A lone phenylalanine, the only aromatic residue in the binding site, marks one end of a largely hydrophobic, helical surface bordered by arginines. The target is a DUF3703 domain-containing protein from Sphingomonadales.

Target sequence: MLRGRGDEDRRTAYAAEREHHRRARDGGQWAAAWSHLERAHILAQPDFRLHLVSHVDMLRFALARRDGREVVGQLLRIALVPLGSLTGRLPTGNIGRARVSAFAPMPVPDDLQSYLQQDAS

The binder is a 94-residue minibinder that lays two helices against this surface.

Starting sequence: SERSDRIRELRQEIEEFIDSIEEALDELSEARERLADDPDADEDAREELREAKEELVRLADRALDLVGPVRELLRAASSSSSDDDDEDDAARVQ

Predicted structure:
């Protein structure tokens, strides 16, 4: 049975970004490790479960890095995702970090745009 | 120290929270897969889906309850730095 055609590709790209995060983290590349989590968050937003997983990943990494401001931001975002149905809309391109508004749409990186465009034909 | 003990305890609480939310997310994923694969077996899967969603709502409240203690530890760390690192134009923990 076919799922939506972009969904499986997007989930695969999401998993790849999580793996890249783990490699960067293990190599001590903290900026790259965050960049991969940000990209994973952008890919995850259309799927409630993946969206929440992406924030849990960010919370775990912030905790490991002892970044308390990020921990607060991720706790707040985790609380918002189950309540997000009230907004009726996801802020496309949002990177999910504490330093940006949880509600701000942001430009989608060029190499991620095709994963978010899964209209028919 | 007592501050180190508080930090360790709060980290453990957050780690337990992470474990709880990952477990609820796994249950959600399993219930959704069952509903996608076999709609006729859907009574138990629908109940499991409802329970996972209810647990995620409770975990959202728990996430909010953790914010205050983390903010207080951030305030205490700023105060213990104590040489104007808290100036008006610096990032402040609140």
């Amino acid at each position: 049975m076919l799922r939506g055609r972009g969904d499986e590709d997007r989930r695969t790209a999401y998993a790849a970004e999580r793996e890249h995060h783990r490699r960067a983290r293990d190599g001590g590349q903290w900026a790259a490790a965050w960049s991969h989590l940000e990209r994973a968050h952008i890919l995850a937003q259309p799927d409630f479960r993946l969206h929440l997983v992406s924030h849990v990943d960010m919370l775990r990494f912030a905790l490991a890095r002892r970044d308390g401001r990020e921990v607060v931001g991720q706790l707040l975002r985790i609380a918002l995702v189950p309540l997000g149905s009230l907004t009726g809309r996801l802020p496309t391109g949002n990177i999910g970090r504490a330093r940006v508004s949880a509600f701000a749409p942001m430009p989608v990186p060029d190499d991620l745009q095709s994963y978010l465009q899964q209209d028919a034909s | 120290s007592e501050r180190s003990d508080r930090i360790r305890e709060l980290r453990q609480e957050i780690e337990e929270f992470i474990d709880s939310i990952e477990e609820a997310l796994d249950e959600l994923s399993e219930a959704r897969e069952r509903l996608a694969d076999d709609p006729d077996a859907d009574e138990d899967a629908r109940e499991e889906l409802r329970e996972a969603k209810e647990e995620l709502v409770r975990l959202a409240d728990r996430a909010l309850d953790l914010v205050g203690p983390v903010r207080e530890l951030l305030r205490a760390a700023s105060s213990s730095s104590s040489d104007d690192d808290d100036e008006d134009d610096a990032a402040r923990v609140q």

All structures and outcomes here are computed, and none comes from an experiment. Each trial mutates the binder and is compared with the parent sequence, the best design up to that point.

## Trial 1

On binder helix 2, Ala63 rests against target Leu75, and Val70 against target Gly68, Val71 and Val72. What do A63L and V70L do?

Prediction: Modelled binding is far weaker, and the binder cannot be placed reliably. The larger side chains may crowd the target helix, though either could be responsible.

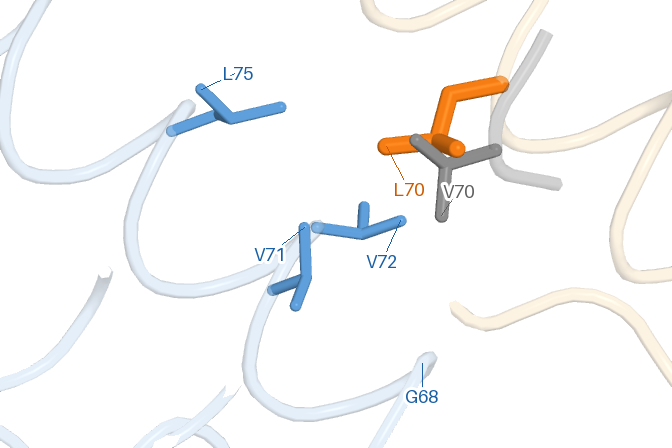
V70L, with the old side chain in gray, the new one in orange, and target Gly68, Val71, Val72 and Leu75 in blue. In every panel, a dashed line is a polar contact in that particular model; the discussion ignores those that don't recur across predictions.

## Trial 2

Binder Leu25 touches target Arg49, Leu52 and Val53, while binder Leu74 meets target Gly68 and Arg69. How does L25Y with L74V fare?

Prediction: The result is a large predicted loss, with no dependable model of the complex. Tyrosine may be too bulky, but its effect is not separated from that of valine.

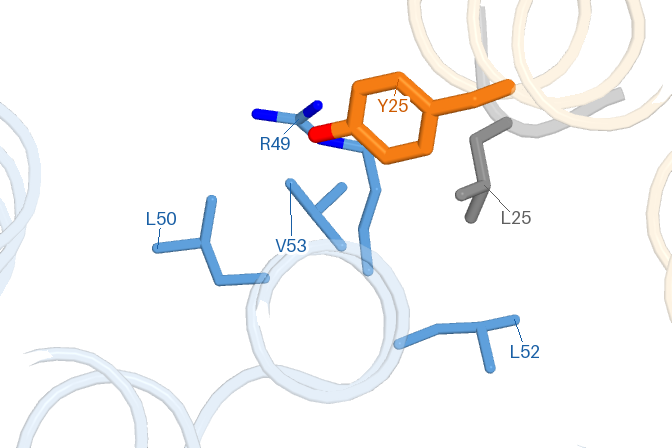
L25Y, overlaid on the parent's pose, beside target Arg49, Leu52 and Val53.

## Trial 3

L25I changes the same leucine facing target Arg49, Leu52 and Val53, and A91L changes a tail residue with no steady partner. What follows?

Prediction: The pair is predicted to be neutral and is not kept. Binder Ile25 preserves the contacts, plausibly because it matches leucine in size and hydrophobicity, while Leu91 only grazes target Arg65.

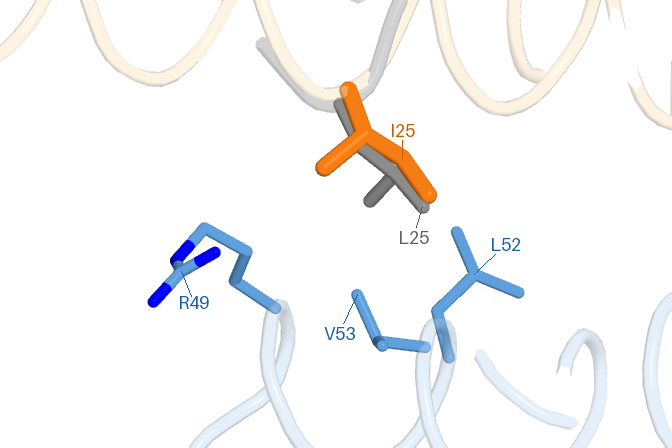
L25I beside target Arg49, Leu52 and Val53.

## Trial 4

Binder Ile14 lies against target Leu59 and Leu63, binder Leu66 touches target Leu75, and binder Ala91 has no lasting contact. What comes of I14V, L66G and A91Y?

Prediction: The variant is predicted to bind far more weakly, and its position is uncertain. Glycine is a plausible cause, since it removes a hydrophobic side chain and tends to destabilize helices.

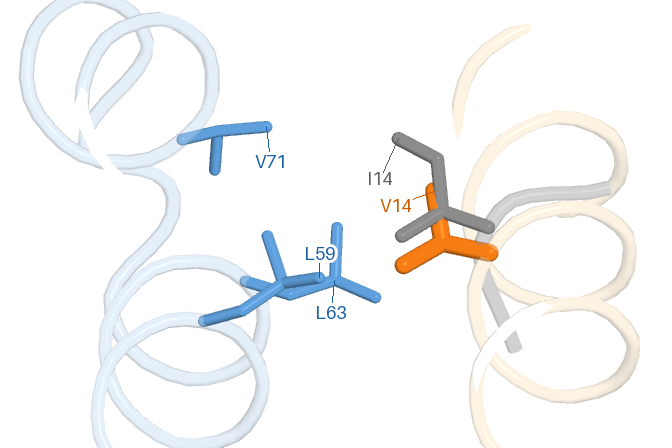
I14V near target Leu59, Leu63 and Val71.

## Trial 5

On binder helix 2, Ala60 contacts target Ala79 and Leu66 contacts target Leu75. How does the interface respond to A60R and L66I?

Prediction: The modelled interface deteriorates sharply, leaving no trustworthy arrangement. A long, positive arginine may fit this nonpolar patch poorly, or isoleucine, which branches close to the backbone, may not pack as leucine does.

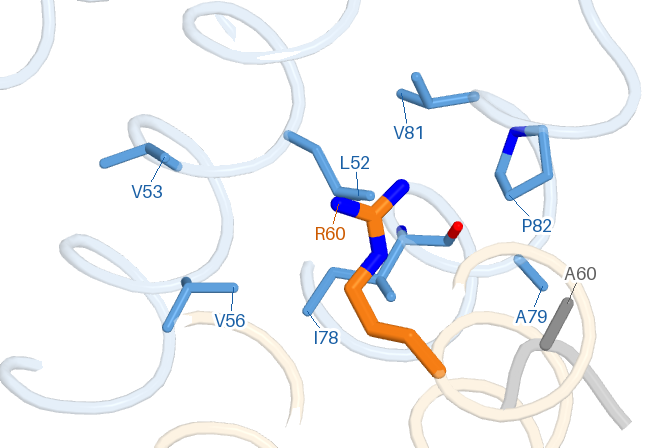
A60R, overlaid on the parent's pose, near target Leu52, Ile78, Ala79 and Pro82.

## Trial 6

Binder Leu56 covers target Phe48 and Leu52, binder Ala63 faces target Leu75, and Arg92 in the binder's tail has no steady partner. What is the effect of L56R, A63M and R92K?

Prediction: The set is predicted to be strongly deleterious, and no reliable complex emerges. Placing a charge against hydrophobic residues and crowding target Leu75 are both possible explanations.

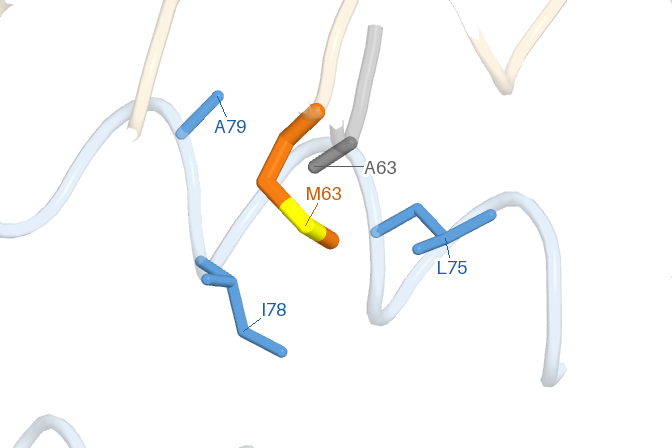
A63M beside target Leu75, Ile78 and Ala79.

## Trial 7

Ile21 on binder helix 1 touches target Leu52 and Val56, while the binder's last residue, Gln94, makes no stable contact. What happens with I21M and Q94V?

Prediction: The variant is predicted to bind more tightly and becomes the parent sequence. Binder Met21 keeps the old partners and also reaches target Ile78, and Val94 settles on target Gly68. Binder Asp19 gains a salt bridge to target Arg60, and binder Ala91 a backbone hydrogen bond to target Gly68. Against that, binder Leu56 loses target Phe48, and binder Glu22 approaches the like-charged target Asp57. Methionine's flexible reach, the anchored tail, or both may account for the gain.

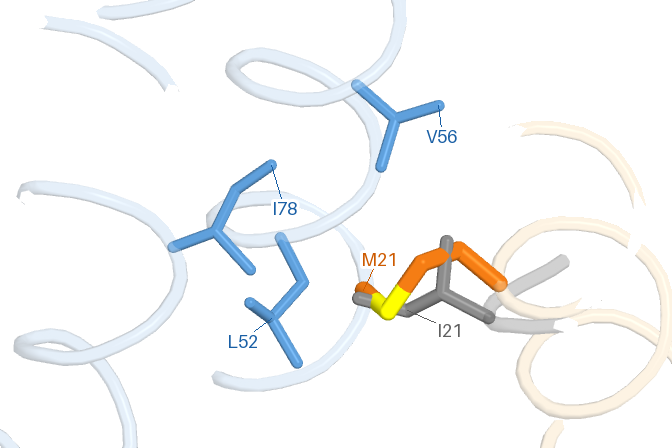
I21M among target Leu52, Val56 and Ile78.

## Trial 8

Binder Ala63 sits against target Leu75, and the new Val94 against target Gly68. Where do A63V and V94G lead?

Prediction: Computed binding is much weaker. Binder Val63 touches target Ala79 as well as Leu75, but Gly94 has no steady contact and the tail's hydrogen bond to target Gly68 disappears. Either a loosened tail or a strained fit at binder position 63 could explain this.

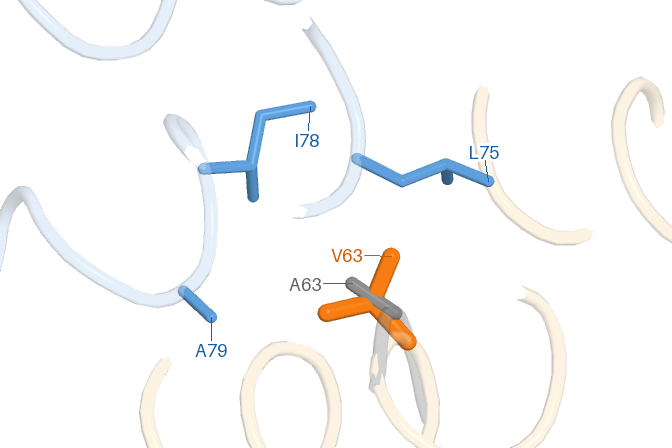
A63V next to target Leu75, Ile78 and Ala79.

## Trial 9

Binder Arg32 brushes target Asp47 and Arg49, binder Leu66 meets target Leu75, and binder Val94 meets target Gly68. How do R32A, L66A and V94I compare with the parent sequence?

Prediction: They bring a large predicted loss. Binder Ile94 adds target Val71, but Ala32 has no steady contact and Ala66 scarcely reaches target Leu75. Binder Met21 also loses target Leu52 and Ile78, and the Asp19 salt bridge to target Arg60 breaks. Shrinking binder Leu66 may disturb packing across both helices.

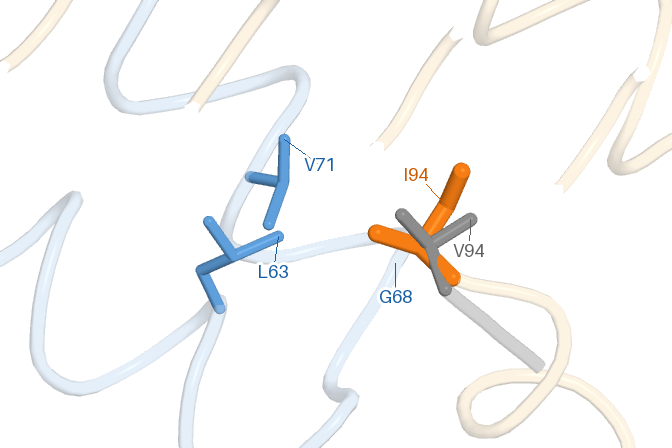
V94I near target Leu63, Gly68 and Val71.

## Trial 10

Binder Ile14 contacts target Leu59 and Leu63, its neighbour Glu15 skims target Leu63, and binder Leu66 contacts target Leu75. What results from I14F, E15G and L66V?

Prediction: Far weaker binding is expected, with no clear placement of the binder. An oversized ring, a helix-loosening glycine and a shortened contact with target Leu75 could each contribute.

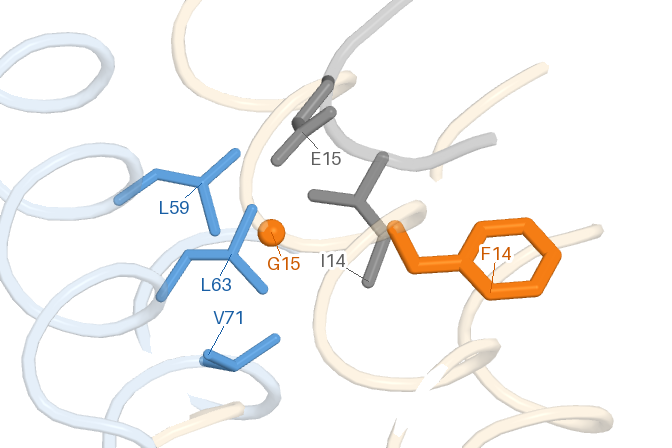
I14F and E15G, overlaid on the parent's pose, with target Leu59, Leu63 and Val71.

## Trial 11

Binder Glu15 lightly touches target Leu63, binder Lys53 has no steady partner, and binder Arg92 lies near the like-charged target Arg65. What do E15L, K53D and R92L change?

Prediction: Modelled binding is about the same, so the parent sequence stays. Binder Leu15 packs against target Leu63, while Asp53 and Leu92 make no lasting contact. The added packing and relieved repulsion may be offset by the loss of the tail's hydrogen bond to target Gly68.

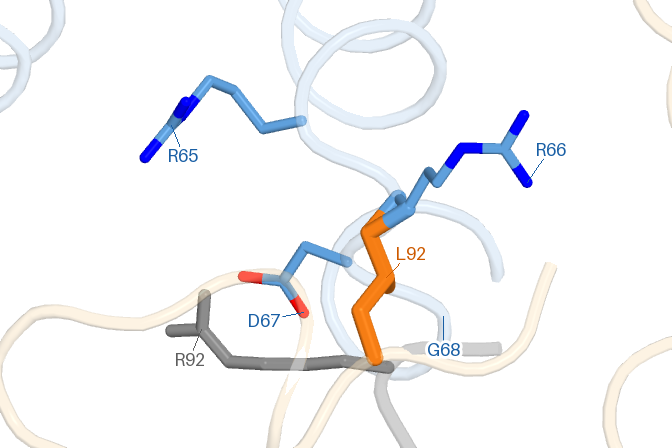
R92L near target Arg65, Arg66, Asp67 and Gly68.

## Trial 12

Along binder helix 2, Ala63 touches target Leu75, Val67 touches target Leu75 and Leu76, and Leu74 touches target Gly68 and Arg69. How do A63M, V67F and L74D fare?

Prediction: Together they are predicted to be highly deleterious, and the complex is poorly defined. Enlarging binder Ala63 again accompanies a loss, though the bulky phenylalanine or the charged aspartate may also disrupt packing.

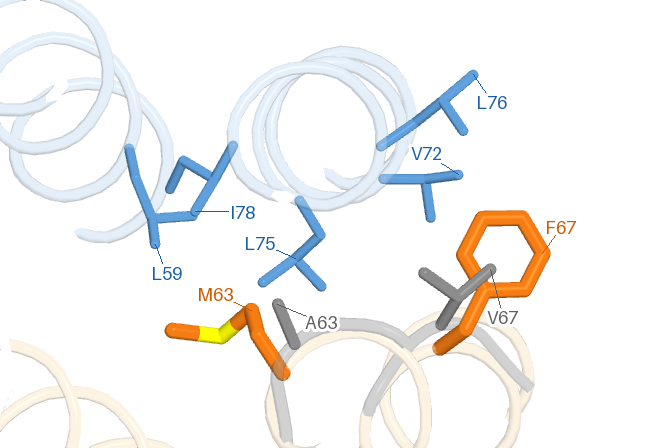
V67F and A63M with target Val72, Leu75, Leu76 and Ile78.

## Trial 13

I14V shortens the binder residue facing target Leu59 and Leu63, and L64V shortens the one facing target Ala79. What is the outcome?

Prediction: The pair is predicted to be neutral and is set aside. Binder Val14 retains both partners, while Val64 only brushes target Ala79. This suggests that the loss in trial 4 owes more to L66G or A91Y than to I14V.

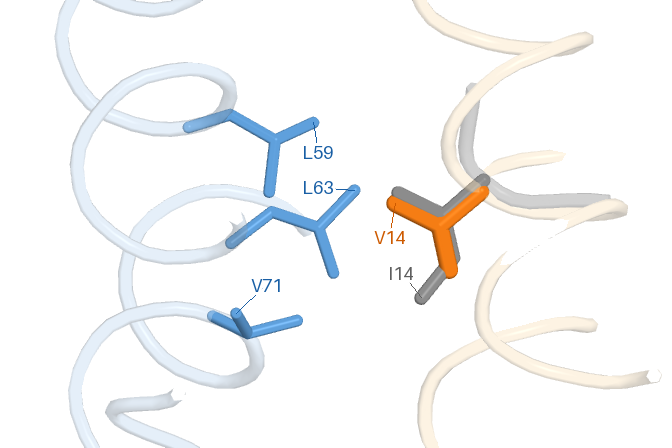
I14V beside target Leu59, Leu63 and Val71.

## Trial 14

Binder Glu15 grazes target Leu63, and binder Val70 rests on target Val71 and Val72. What follows from E15D and V70T?

Prediction: Computed binding hardly changes, and the parent sequence remains. Binder Asp15 still grazes target Leu63, and Thr70 keeps only target Val72. Threonine's valine-like shape may make its hydroxyl tolerable here.

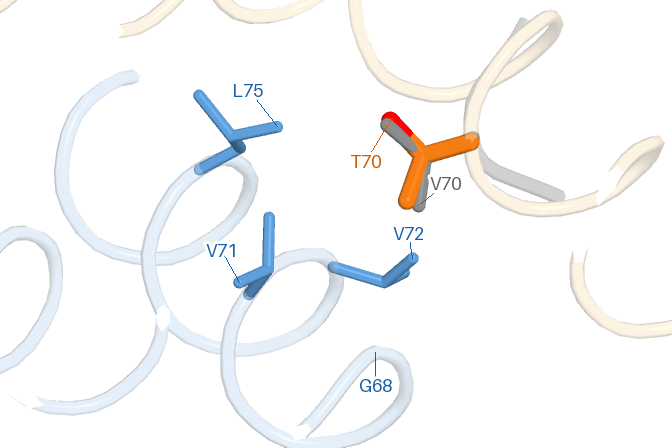
V70T with target Gly68, Val71, Val72 and Leu75.

## Trial 15

On binder helix 2, Leu56 contacts target Leu52, Val70 contacts target Val71 and Val72, and Leu74 contacts target Gly68 and Arg69. What do L56F, V70I and L74V do?

Prediction: The variant is predicted to bind about as tightly and is not carried forward. Binder Phe56 adds target Phe48 and Pro82, Ile70 keeps only target Val72, and Val74 retains its partners. Loss of the salt bridge from binder Asp19 to target Arg60 may cancel the extra packing. The tolerance of L74V points to L25Y as the likelier cause in trial 2.

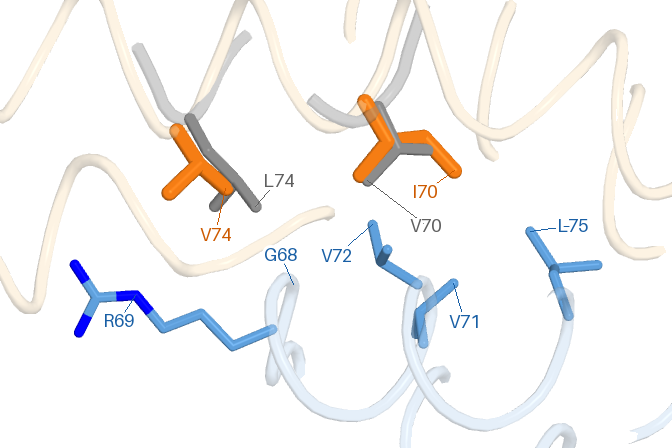
V70I and L74V along target Gly68, Arg69, Val71 and Val72.

## Trial 16

Binder Ser29 touches target Arg49, binder Ala60 just reaches target Ala79 and Pro82, and binder Val67 lies on target Leu75 and Leu76. What comes of S29Y, A60L and V67I?

Prediction: The modelled interface improves, and this variant becomes the parent sequence. Binder Leu60 packs against target Ile78 and Pro82, while Tyr29 and Ile67 keep their predecessors' partners. Binder Asp26 forms a salt bridge with target Arg49, and binder Leu56 and Val70 regain target Phe48 and Gly68, respectively, although binder Leu25 loses target Arg49 and Val53. The larger side chains probably fill spare room, but none can be credited alone.

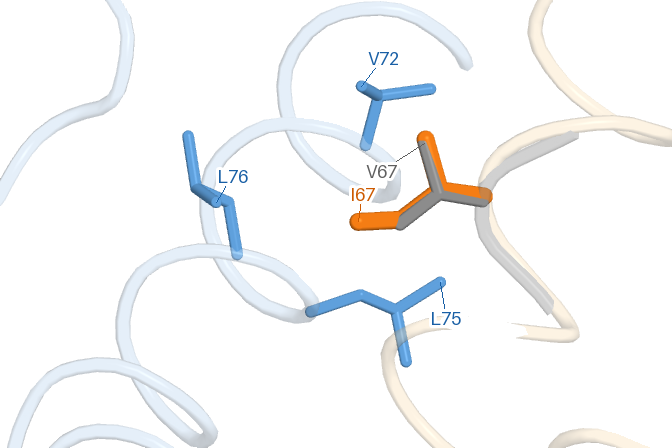
V67I beside target Val72, Leu75 and Leu76.

## Trial 17

Binder Glu22 touches target Val56 and forms a salt bridge with target Arg60, close to target Asp57. Binder Leu60 covers target Ile78 and Pro82. How do E22K and L60E affect binding?

Prediction: They are predicted to be neutral, and neither is kept. Binder Lys22 still touches target Val56 but trades the salt bridge for a like-charge encounter. Binder Glu60 preserves the packing and forms a hydrogen bond with the backbone of target Ala79. Glutamate's carbon chain may stand in for leucine, but the contacts do not fully explain why the charge reversal is tolerated.

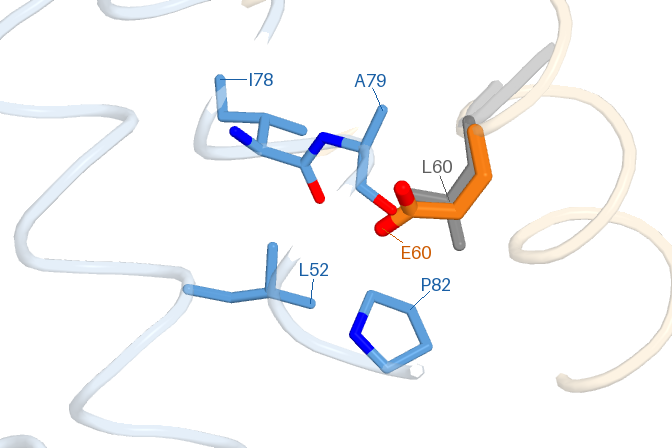
L60E with target Leu52, Ile78, Ala79 and Pro82.

## Trial 18

Binder Ala63 faces target Leu75, and binder Leu74 lies over target Gly68 and Arg69. What happens with A63Y and L74S?

Prediction: A large predicted loss follows, with no reliable bound structure. Serine gives up hydrophobic surface, but crowding by tyrosine better fits the pattern at binder position 63.

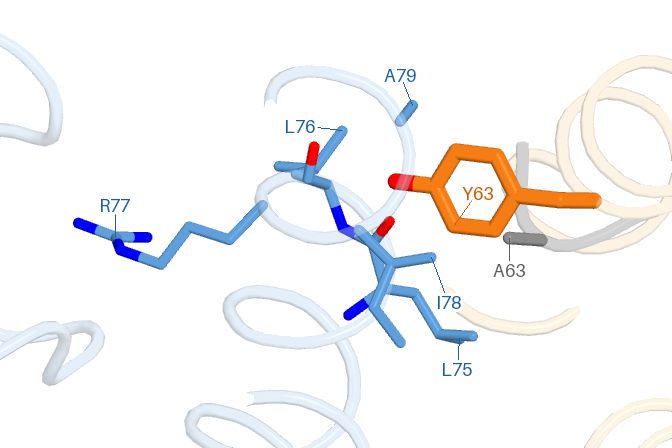
A63Y near target Leu75, Leu76, Ile78 and Ala79.

## Trial 19

Binder Ile14 rests on target Leu59 and Leu63, and binder Arg92 sits near the like-charged target Arg66. What is the effect of I14K and R92K?

Prediction: The variant is predicted to bind far more weakly and cannot be positioned with confidence. R92K conserves the charge in the tail, so the likelier cause is a charged lysine set against the target's leucines.

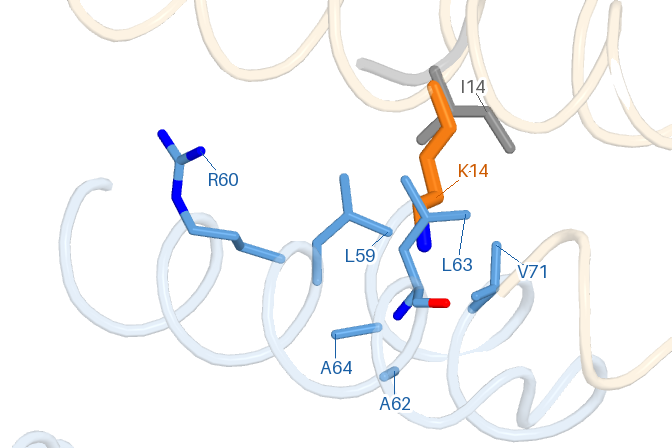
I14K, overlaid on the parent's pose, near target Leu59, Arg60, Leu63 and Val71.

## What the target wants

The best design is that of trial 16, which carries I21M, S29Y, A60L, V67I and Q94V. It is predicted to bind more tightly than the starting design, and its interface is modelled with confidence.

Final sequence: SERSDRIRELRQEIEEFIDSMEEALDELYEARERLADDPDADEDAREELREAKEELVRLLDRALDLIGPVRELLRAASSSSSDDDDEDDAARVV

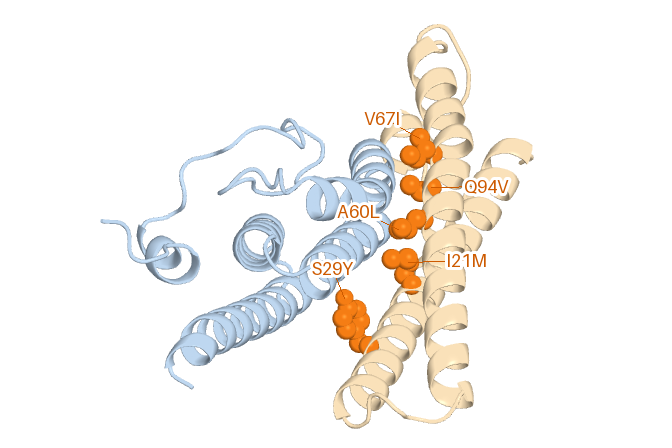
The final complex, with the target in pale blue, the binder in pale orange and the side chains that differ from the start as orange spheres.

The predictions favor a closely fitted hydrophobic face on both binder helices. On helix 1, this means isoleucine or valine at position 14 against target Leu59 and Leu63, alongside the binder's unchanged Phe17 and Ile18. It continues with Met21 against target Leu52 and Val56, and leucine or isoleucine at binder position 25. On helix 2, Ala63, Leu66 and Ile67 surround target Leu75, while binder Leu60 reaches target Ile78 and Pro82. Binder Tyr29 and Val94, which ends up against target Leu63, also belong to favored combinations, though no retained mutation is tested alone.

There appears to be more freedom elsewhere in the binder: position 56 accepts phenylalanine, 60 glutamate, 64 and 74 valine, and 70 threonine or isoleucine. Acidic binder residues pair with target Arg49 and Arg60 at the rim, although the salt bridge from binder Glu22 seems dispensable.

The predictions disfavor enlarging binder Ala63 or replacing binder Leu66, since every variant that does either fares far worse, always with other mutations present. On thinner evidence, they also favor keeping positive charges away from binder positions 14, 56 and 60, and aromatic rings away from 14, 25 and 67.